Interviewer: The target is flagellar assembly protein H from Eubacteriales, possibly a single domain of it: MVLEGFDQEAYEKAMKKEGYEDGYQDGKKEEQERGICGLIHSLKEFDIPKGQILQKLQDTYELTEEEARGCIEKYW

The starting design is a 75-residue minibinder: VEEERDFRHKLNNFKIISEIIAESTSNKEIKKAAEAAYEEAKKLAKEPFSEESLEETIKDFRKTLKEAVKKLFKA

Co-folded model of the target and the binder:
Amino acid sequence: MVLEGFDQEAYEKAMKKEGYEDGYQDGKKEEQERGICGLIHSLKEFDIPKGQILQKLQDTYELTEEEARGCIEKYW
Amino acid sequence: VEEERDFRHKLNNFKIISEIIAESTSNKEIKKAAEAAYEEAKKLAKEPFSEESLEETIKDFRKTLKEAVKKLFKA
Repeated sequence: MVLEGFDQEAYEKAMKKEGYEDGYQDGKKEEQERGICGLIHSLKEFDIPKGQILQKLQDTYELTEEEARGCIEKYW
Repeated sequence: VEEERDFRHKLNNFKIISEIIAESTSNKEIKKAAEAAYEEAKKLAKEPFSEESLEETIKDFRKTLKEAVKKLFKA
């Protein structure tokens, strides 16, 4: 299996489909915040530059740059 | 159950870290290590939760990924 055929688009799409779609209001907002917090902490633990974290957060959770910066400030 | 949810998030985050590394380098060894970590995390996500088995596996991956990130971003 080539890496491109298994690329990030398909990977990110599968992640969104796993019950993180906007259609669920129950615990979905809380789960998203938890995922955001966990992602920031994991990337920080691995010494990923903040610019990369900012970009990945926007891509993964469909946040604006401002929203992603706010999340980093909040959970850093 | 909350521990399993945290575990799933950690695995997902490892996959994301592996993607970042694989996309950010032309170093063949680093890219291969990132791809291997990605496949292992994906494999573990399908298995039943086992806290002790996970911690050993994550420990090795964490070390390998940290070394790769260090080479990639500190150069």

What does the site look like?

Designer: It is mostly helical. The target offers hydrophobic Leu39, Leu43 and Phe46, a loop of Asp47, Ile48 and Pro49, and polar residues including Glu31, Arg34, Ser42, Glu45, Gln52 and Lys56. The starting design, our first template, has no reliable placement on the target. Every structure and effect on binding here is a prediction model's presumably sensible guess, not a measurement.

Interviewer: What happens to the binder with tryptophan in place of Glu19 and threonine in place of Glu39?

Designer: That mutant is inferior by the score. Helices 1 and 2 each lose a negative charge, but neither design docks convincingly, so contacts cannot say why.

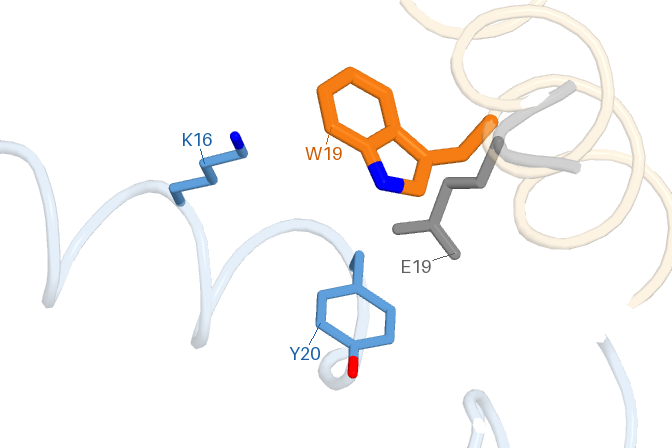
Tryptophan in place of Glu19, overlaid near target Lys16 and Tyr20, with the old side chain gray, the new one orange and target residues blue. The close-ups each come from a single predicted structure, whose polar contacts are dashed; the text follows the consensus of the predictions, so the two can differ.

Interviewer: And asparagine in place of Ser24?

Designer: It is computed to be about neutral. The amide on helix 1 hydrogen bonds to target Gln52, but that brings no clear gain, and the template stays.

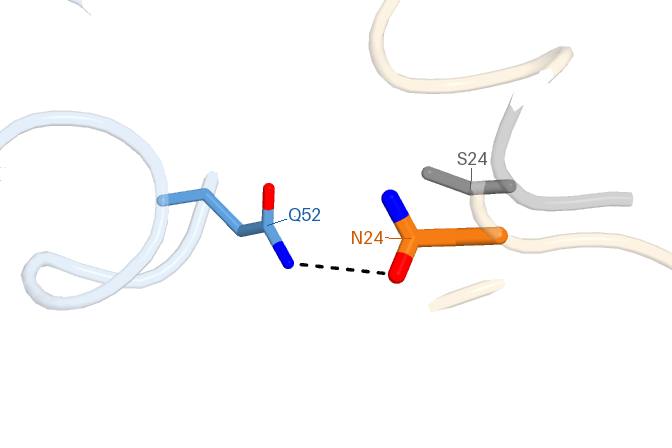
Asparagine in place of Ser24, with target Gln52.

Interviewer: What about tyrosine in place of Arg5?

Designer: The score is essentially unchanged. An aromatic ring replaces a positive charge early in helix 1, and the binder's position remains uncertain.

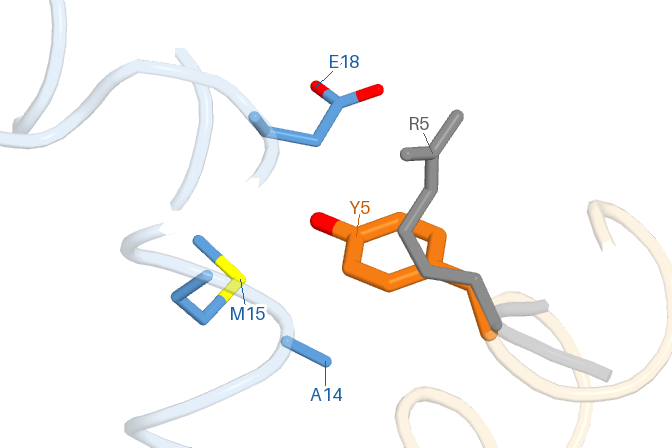
Tyrosine in place of Arg5, overlaid near target Ala14, Met15 and Glu18.

Interviewer: Serine in place of Glu19, together with arginine in place of Tyr38?

Designer: The pair is computed to be unfavorable. Helix 1 loses an acid and helix 2 trades a ring for a positive charge. Without a dependable complex, the cause stays open.

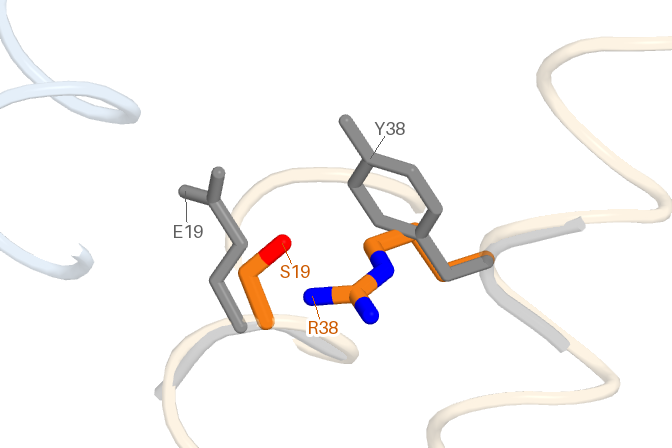
Serine in place of Glu19 and arginine in place of Tyr38, with no target residue close enough to draw.

Interviewer: How does glutamate in place of Ser24 fare?

Designer: About level with the template by the score. A longer, acidic side chain here leaves the binder without a settled placement, so we keep the starting sequence.

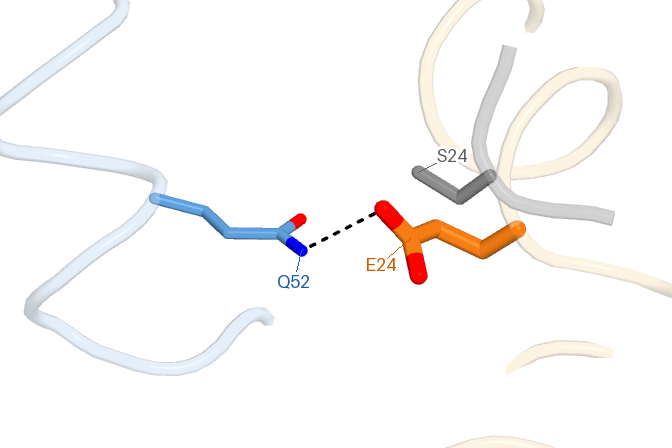
Glutamate in place of Ser24, with target Gln52.

Interviewer: Suppose asparagine in place of Ser24 comes with tyrosine in place of Lys74.

Designer: That mutant is far superior by the score and becomes the template. The binder now has a defined placement. Its Tyr74, in the terminal loop, hydrogen bonds to the backbone of target Asp47 and lies against Asp47 and Pro49, while Asn24 only grazes target Gln52. Since asparagine alone changes little, tyrosine appears to make the difference, though it may need Asn24 alongside. Its ring suits a proline surface, and its hydroxyl can pair with exposed backbone.

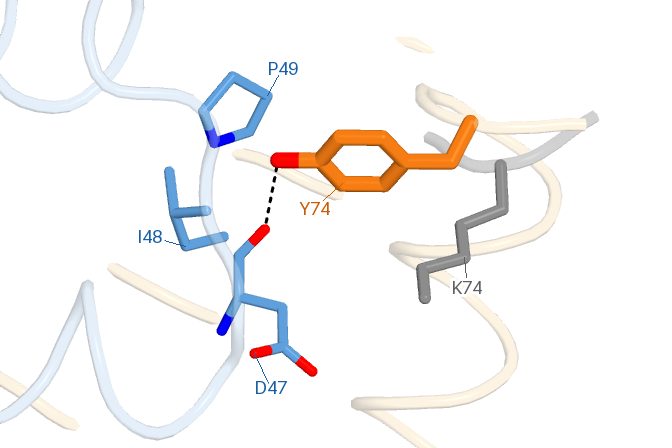
Tyrosine in place of Lys74, with target Asp47, Ile48 and Pro49.

Interviewer: On that template, what does leucine in place of Arg5 do?

Designer: It is computed to make little difference and is not kept. Arg5 rests against target Glu31 and forms a salt bridge with it, but also sits near the target's positive Arg34. Leucine keeps the packing and sheds both attraction and repulsion, which may roughly cancel. Elsewhere, binder Glu19 gains a salt bridge to target Lys56, and binder Ile20 reaches target Leu43.

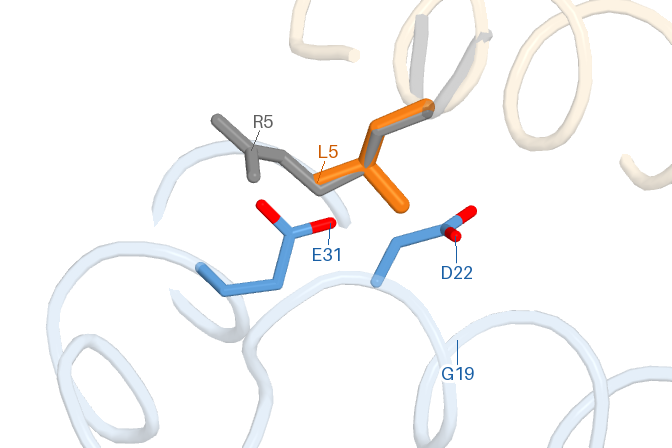
Leucine in place of Arg5, overlaid near target Gly19, Asp22 and Glu31.

Interviewer: Leucine in place of both Lys66 and Phe73?

Designer: Far inferior by the score. In the template's helix 3, Lys66 lies against target Phe46 and pairs with Asp47, while Phe73 covers target Pro49 and Gln52. Leucine offers neither the charge nor the broad ring, and the mutant no longer docks reliably. Either loss could be responsible.

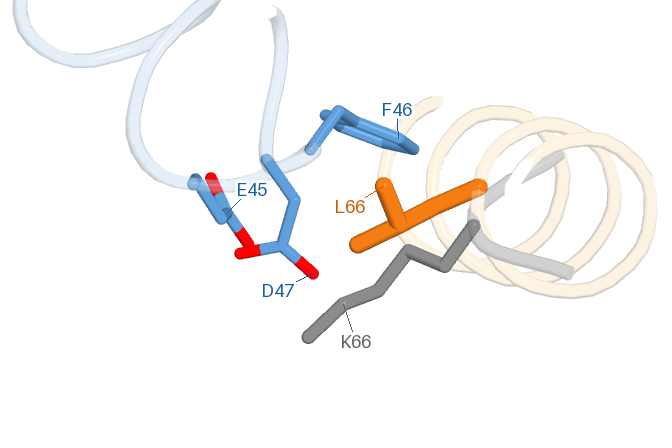
Leucine in place of Lys66, overlaid near target Glu45, Phe46 and Asp47.

Interviewer: What about tryptophan in place of Glu19 by itself?

Designer: The mutation is computed to be strongly unfavorable. Glu19 only brushes target Lys56, yet with tryptophan the placement becomes uncertain. So faint a contact explains little, although an acid may suit the nearby lysine better than a bulky ring does.

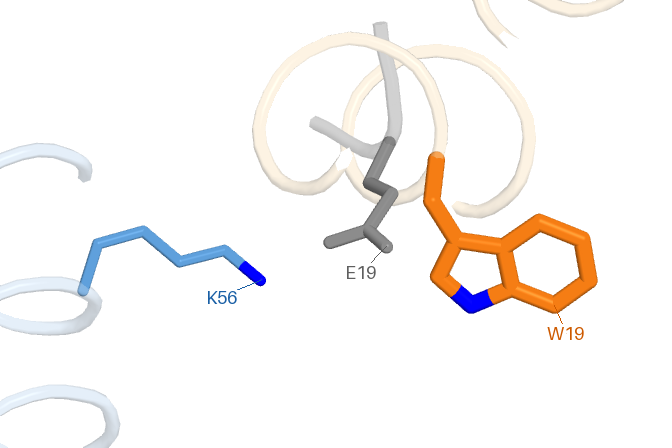
Tryptophan in place of Glu19, overlaid near target Lys56.

Interviewer: And aspartate in place of Glu2, with leucine in place of Arg62?

Designer: By the score, this mutant is far inferior. Glu2 on helix 1 makes a salt bridge to target Arg34, and Arg62 on helix 3 makes one to target Glu45 while leaning on Phe46. With the first shortened and the second uncharged, no convincing complex emerges. Lost charge pairing is a plausible cause, but the two mutations cannot be separated.

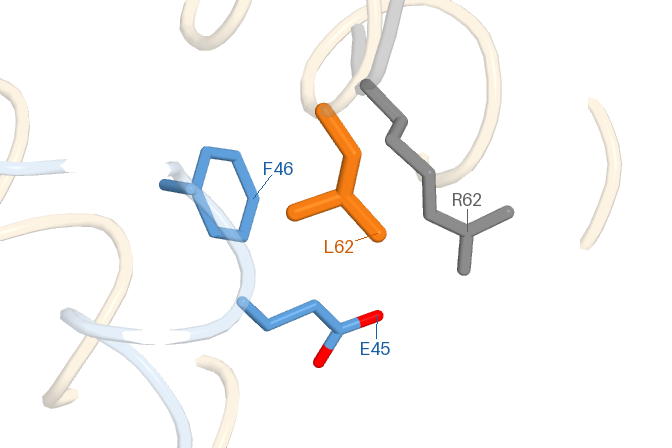
Leucine in place of Arg62, with target Glu45 and Phe46.

Interviewer: What comes of arginine in place of Lys31 and glutamine in place of Leu72?

Designer: Together they are computed to be unfavorable. Neither original residue, on helices 2 and 3 respectively, touches the target consistently, nor does Gln72. Arg31 meets target Leu3, and the binder shifts. Its Phe14, Glu19 and Ile20 gain contacts, but its Asn13 loses a hydrogen bond to the backbone of target Gly38 and its packing against Leu39. The rearrangement may cost more than it returns.

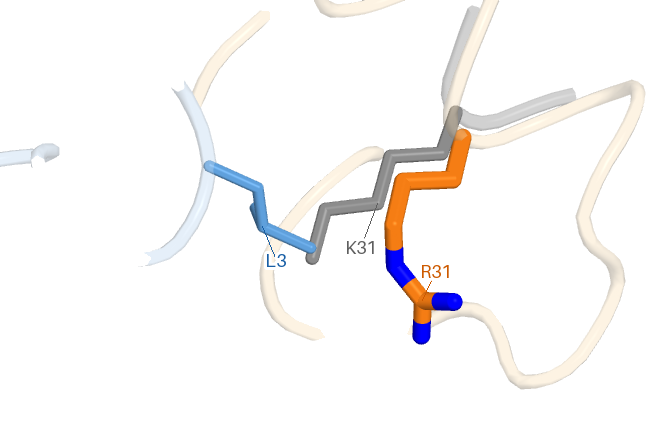
Arginine in place of Lys31, overlaid near target Leu3.

Interviewer: Valine in place of Ile20?

Designer: That is far inferior by the score. Ile20 on helix 1 nestles among target Ile48, Gln52 and Lys56. Valine is just one carbon smaller, yet the binder loses its defined position, which suggests that isoleucine's reach is needed to fill this space.

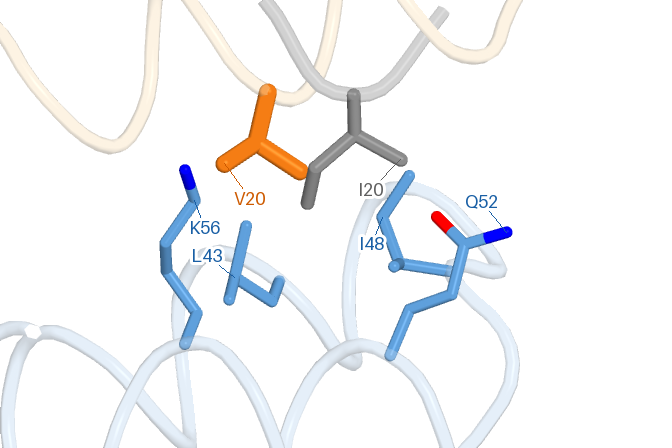
Valine in place of Ile20, with target Leu43, Ile48, Gln52 and Lys56.

Interviewer: How about aspartate in place of Val69, plus leucine in place of Tyr74?

Designer: The combination is computed to be highly unfavorable. Val69 on helix 3 sits against target Asp47 and Ile48, and Tyr74 holds the same loop. Aspartate would put an acid beside an acid, and leucine lacks tyrosine's ring and hydroxyl. Either might explain why the mutant cannot be placed with confidence.

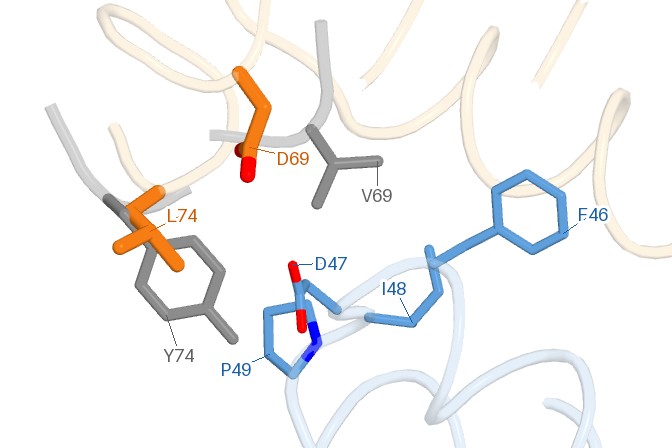
Leucine in place of Tyr74 and aspartate in place of Val69, with target Phe46, Asp47, Ile48 and Pro49.

Interviewer: What does glutamate in place of Arg5 give?

Designer: A mutant far inferior by the score, with no trustworthy docking. Reversing the charge might suit target Arg34, but it would turn the salt bridge with Glu31 into repulsion, which presumably matters more.

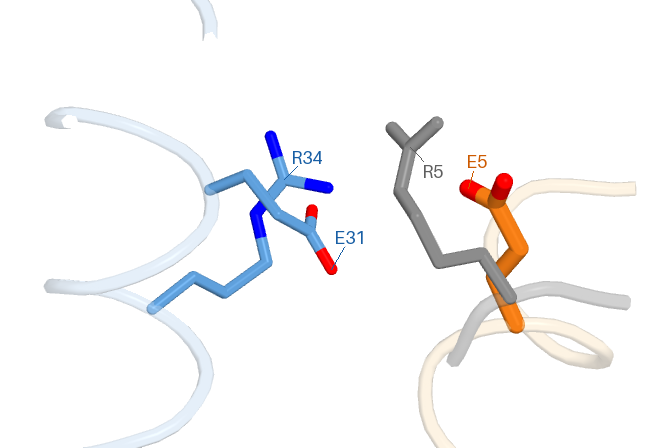
Glutamate in place of Arg5, overlaid near target Glu31 and Arg34.

Interviewer: And valine in place of Ile17?

Designer: It is computed to be unfavorable. From helix 1, Ile17 touches target Leu43 and Phe46, whereas valine reaches only Phe46. Binder Ile58 also loses Phe46. The binder's Phe14 and Ile20 pick up Phe46 and Leu43 respectively, but apparently do not make up for the smaller side chain.

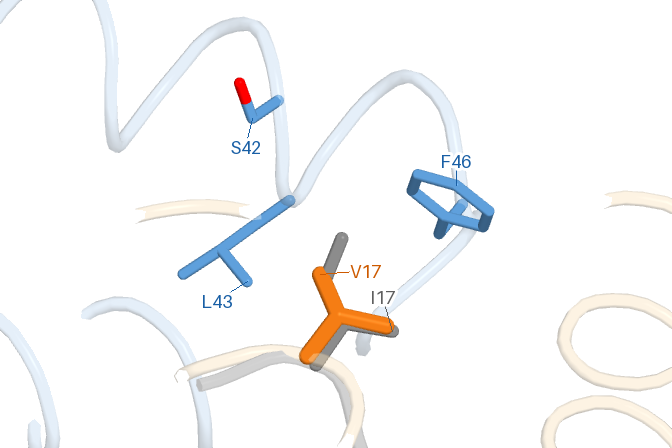
Valine in place of Ile17, with target Ser42, Leu43 and Phe46.

Interviewer: Phenylalanine in place of Ile16?

Designer: The score marks it as far inferior. Ile16 on helix 1 fits against target Leu39 and Lys56, and with phenylalanine the complex becomes doubtful. Both are hydrophobic, so the ring's size or shape is the likely problem.

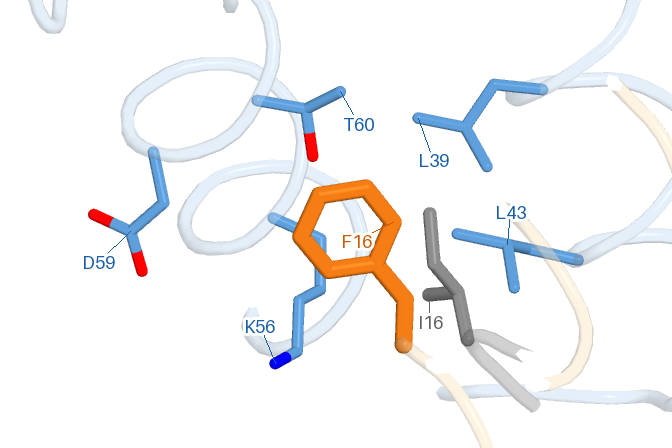
Phenylalanine in place of Ile16, overlaid near target Leu39, Leu43, Lys56, Asp59 and Thr60.

Interviewer: What about histidine in place of Arg5?

Designer: That mutation is computed to be very unfavorable and leaves the placement unresolved. Losing the salt bridge to target Glu31 cannot be the whole reason, because leucine is tolerated. Perhaps an aliphatic chain fits there better than a ring. Tyrosine's neutral result says little, since it comes from a template with no settled interface to lose.

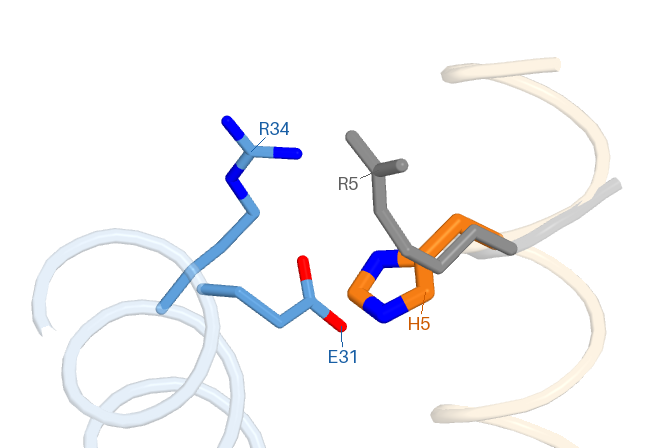
Histidine in place of Arg5, overlaid near target Glu31 and Arg34.

Interviewer: And histidine in place of Glu19?

Designer: Far inferior by the score. As with tryptophan, a ring replaces the acid that skims target Lys56, and reliable docking disappears. Charge complementarity may matter here, but the contacts do not establish it.

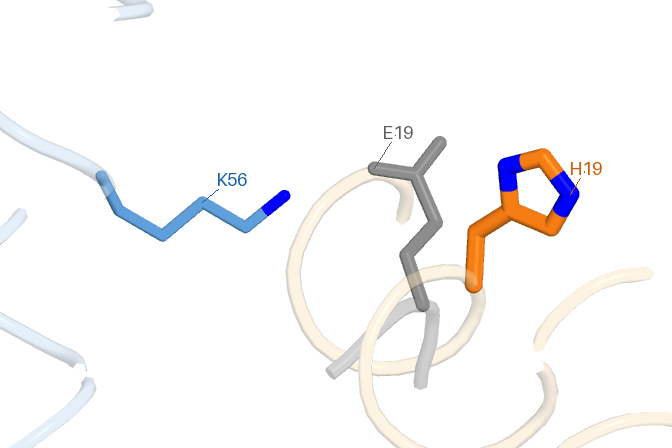
Histidine in place of Glu19, overlaid near target Lys56.

Interviewer: What happens with serine in place of Val1?

Designer: This mutant is far superior by the score and becomes the template. Neither residue, in the loop at the binder's tip, makes lasting contact with the target, though binder Ile20 now meets target Leu43. Serine often caps the start of a helix and might steady helix 1, but that is conjecture. The contacts do not explain the gain, since the same Leu43 contact appears in mutants that do not improve.

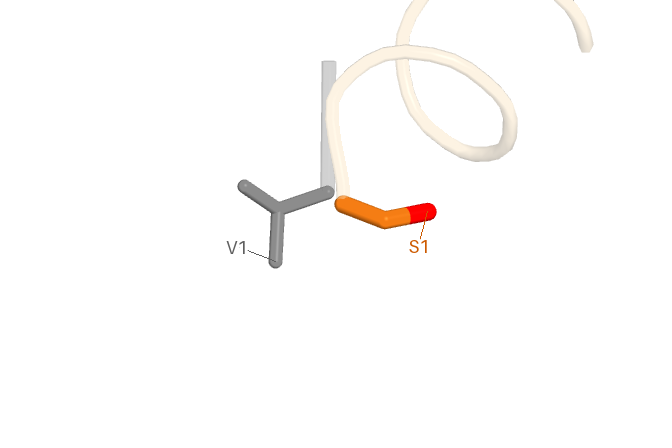
Serine in place of Val1, with no target residue close enough to draw.

Interviewer: Which design is best overall?

Designer: The one with serine in place of Val1, asparagine in place of Ser24 and tyrosine in place of Lys74. It is far superior to the start by the score, with a confidently predicted interface: SEEERDFRHKLNNFKIISEIIAENTSNKEIKKAAEAAYEEAKKLAKEPFSEESLEETIKDFRKTLKEAVKKLFYA

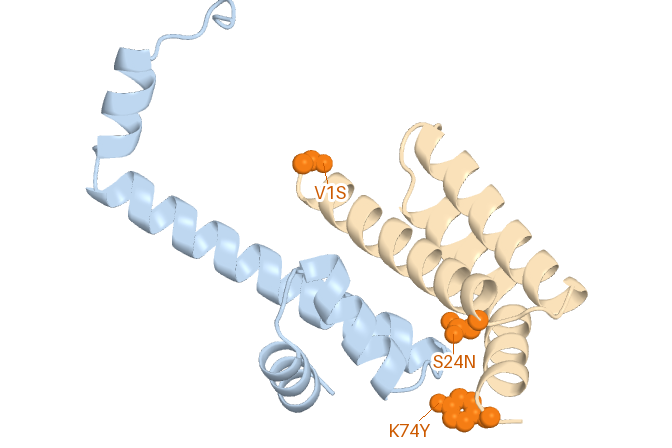
The whole final complex, with the target pale blue, the binder pale orange and side chains that differ from the start as orange spheres.

Interviewer: So what does this target want from a binder?

Designer: The predictions favor a closely fitted hydrophobic center. On helix 1, binder Ile16, Ile17 and Ile20 cover target Leu39, Leu43, Phe46 and Ile48. From helix 3, Ile58, Leu65 and the long chains of Arg62 and Lys66 gather around target Phe46. The target's loop takes nonpolar Val69 and aromatic Phe73 and Tyr74 from the binder, with the tyrosine adding a hydrogen bond to the target backbone.

Around that center they favor complementary polar groups. Binder Arg5, Arg62 and Lys66 pair with target Glu31, Glu45 and Asp47, and binder Glu23 with target Lys56. Binder His9 and Asn13 hydrogen bond to target Glu31 and Ser42. Serine is preferred at binder position 1, and leucine is tolerated at 5.

They argue against shortening Ile17 or Ile20, putting rings at 16 or 19, or placing glutamate or histidine at 5. Less certainly, because those mutations come in pairs, they also disfavor removing the salt bridges of helix 3, trading away the aromatics at 73 and 74, or setting an acid beside target Asp47.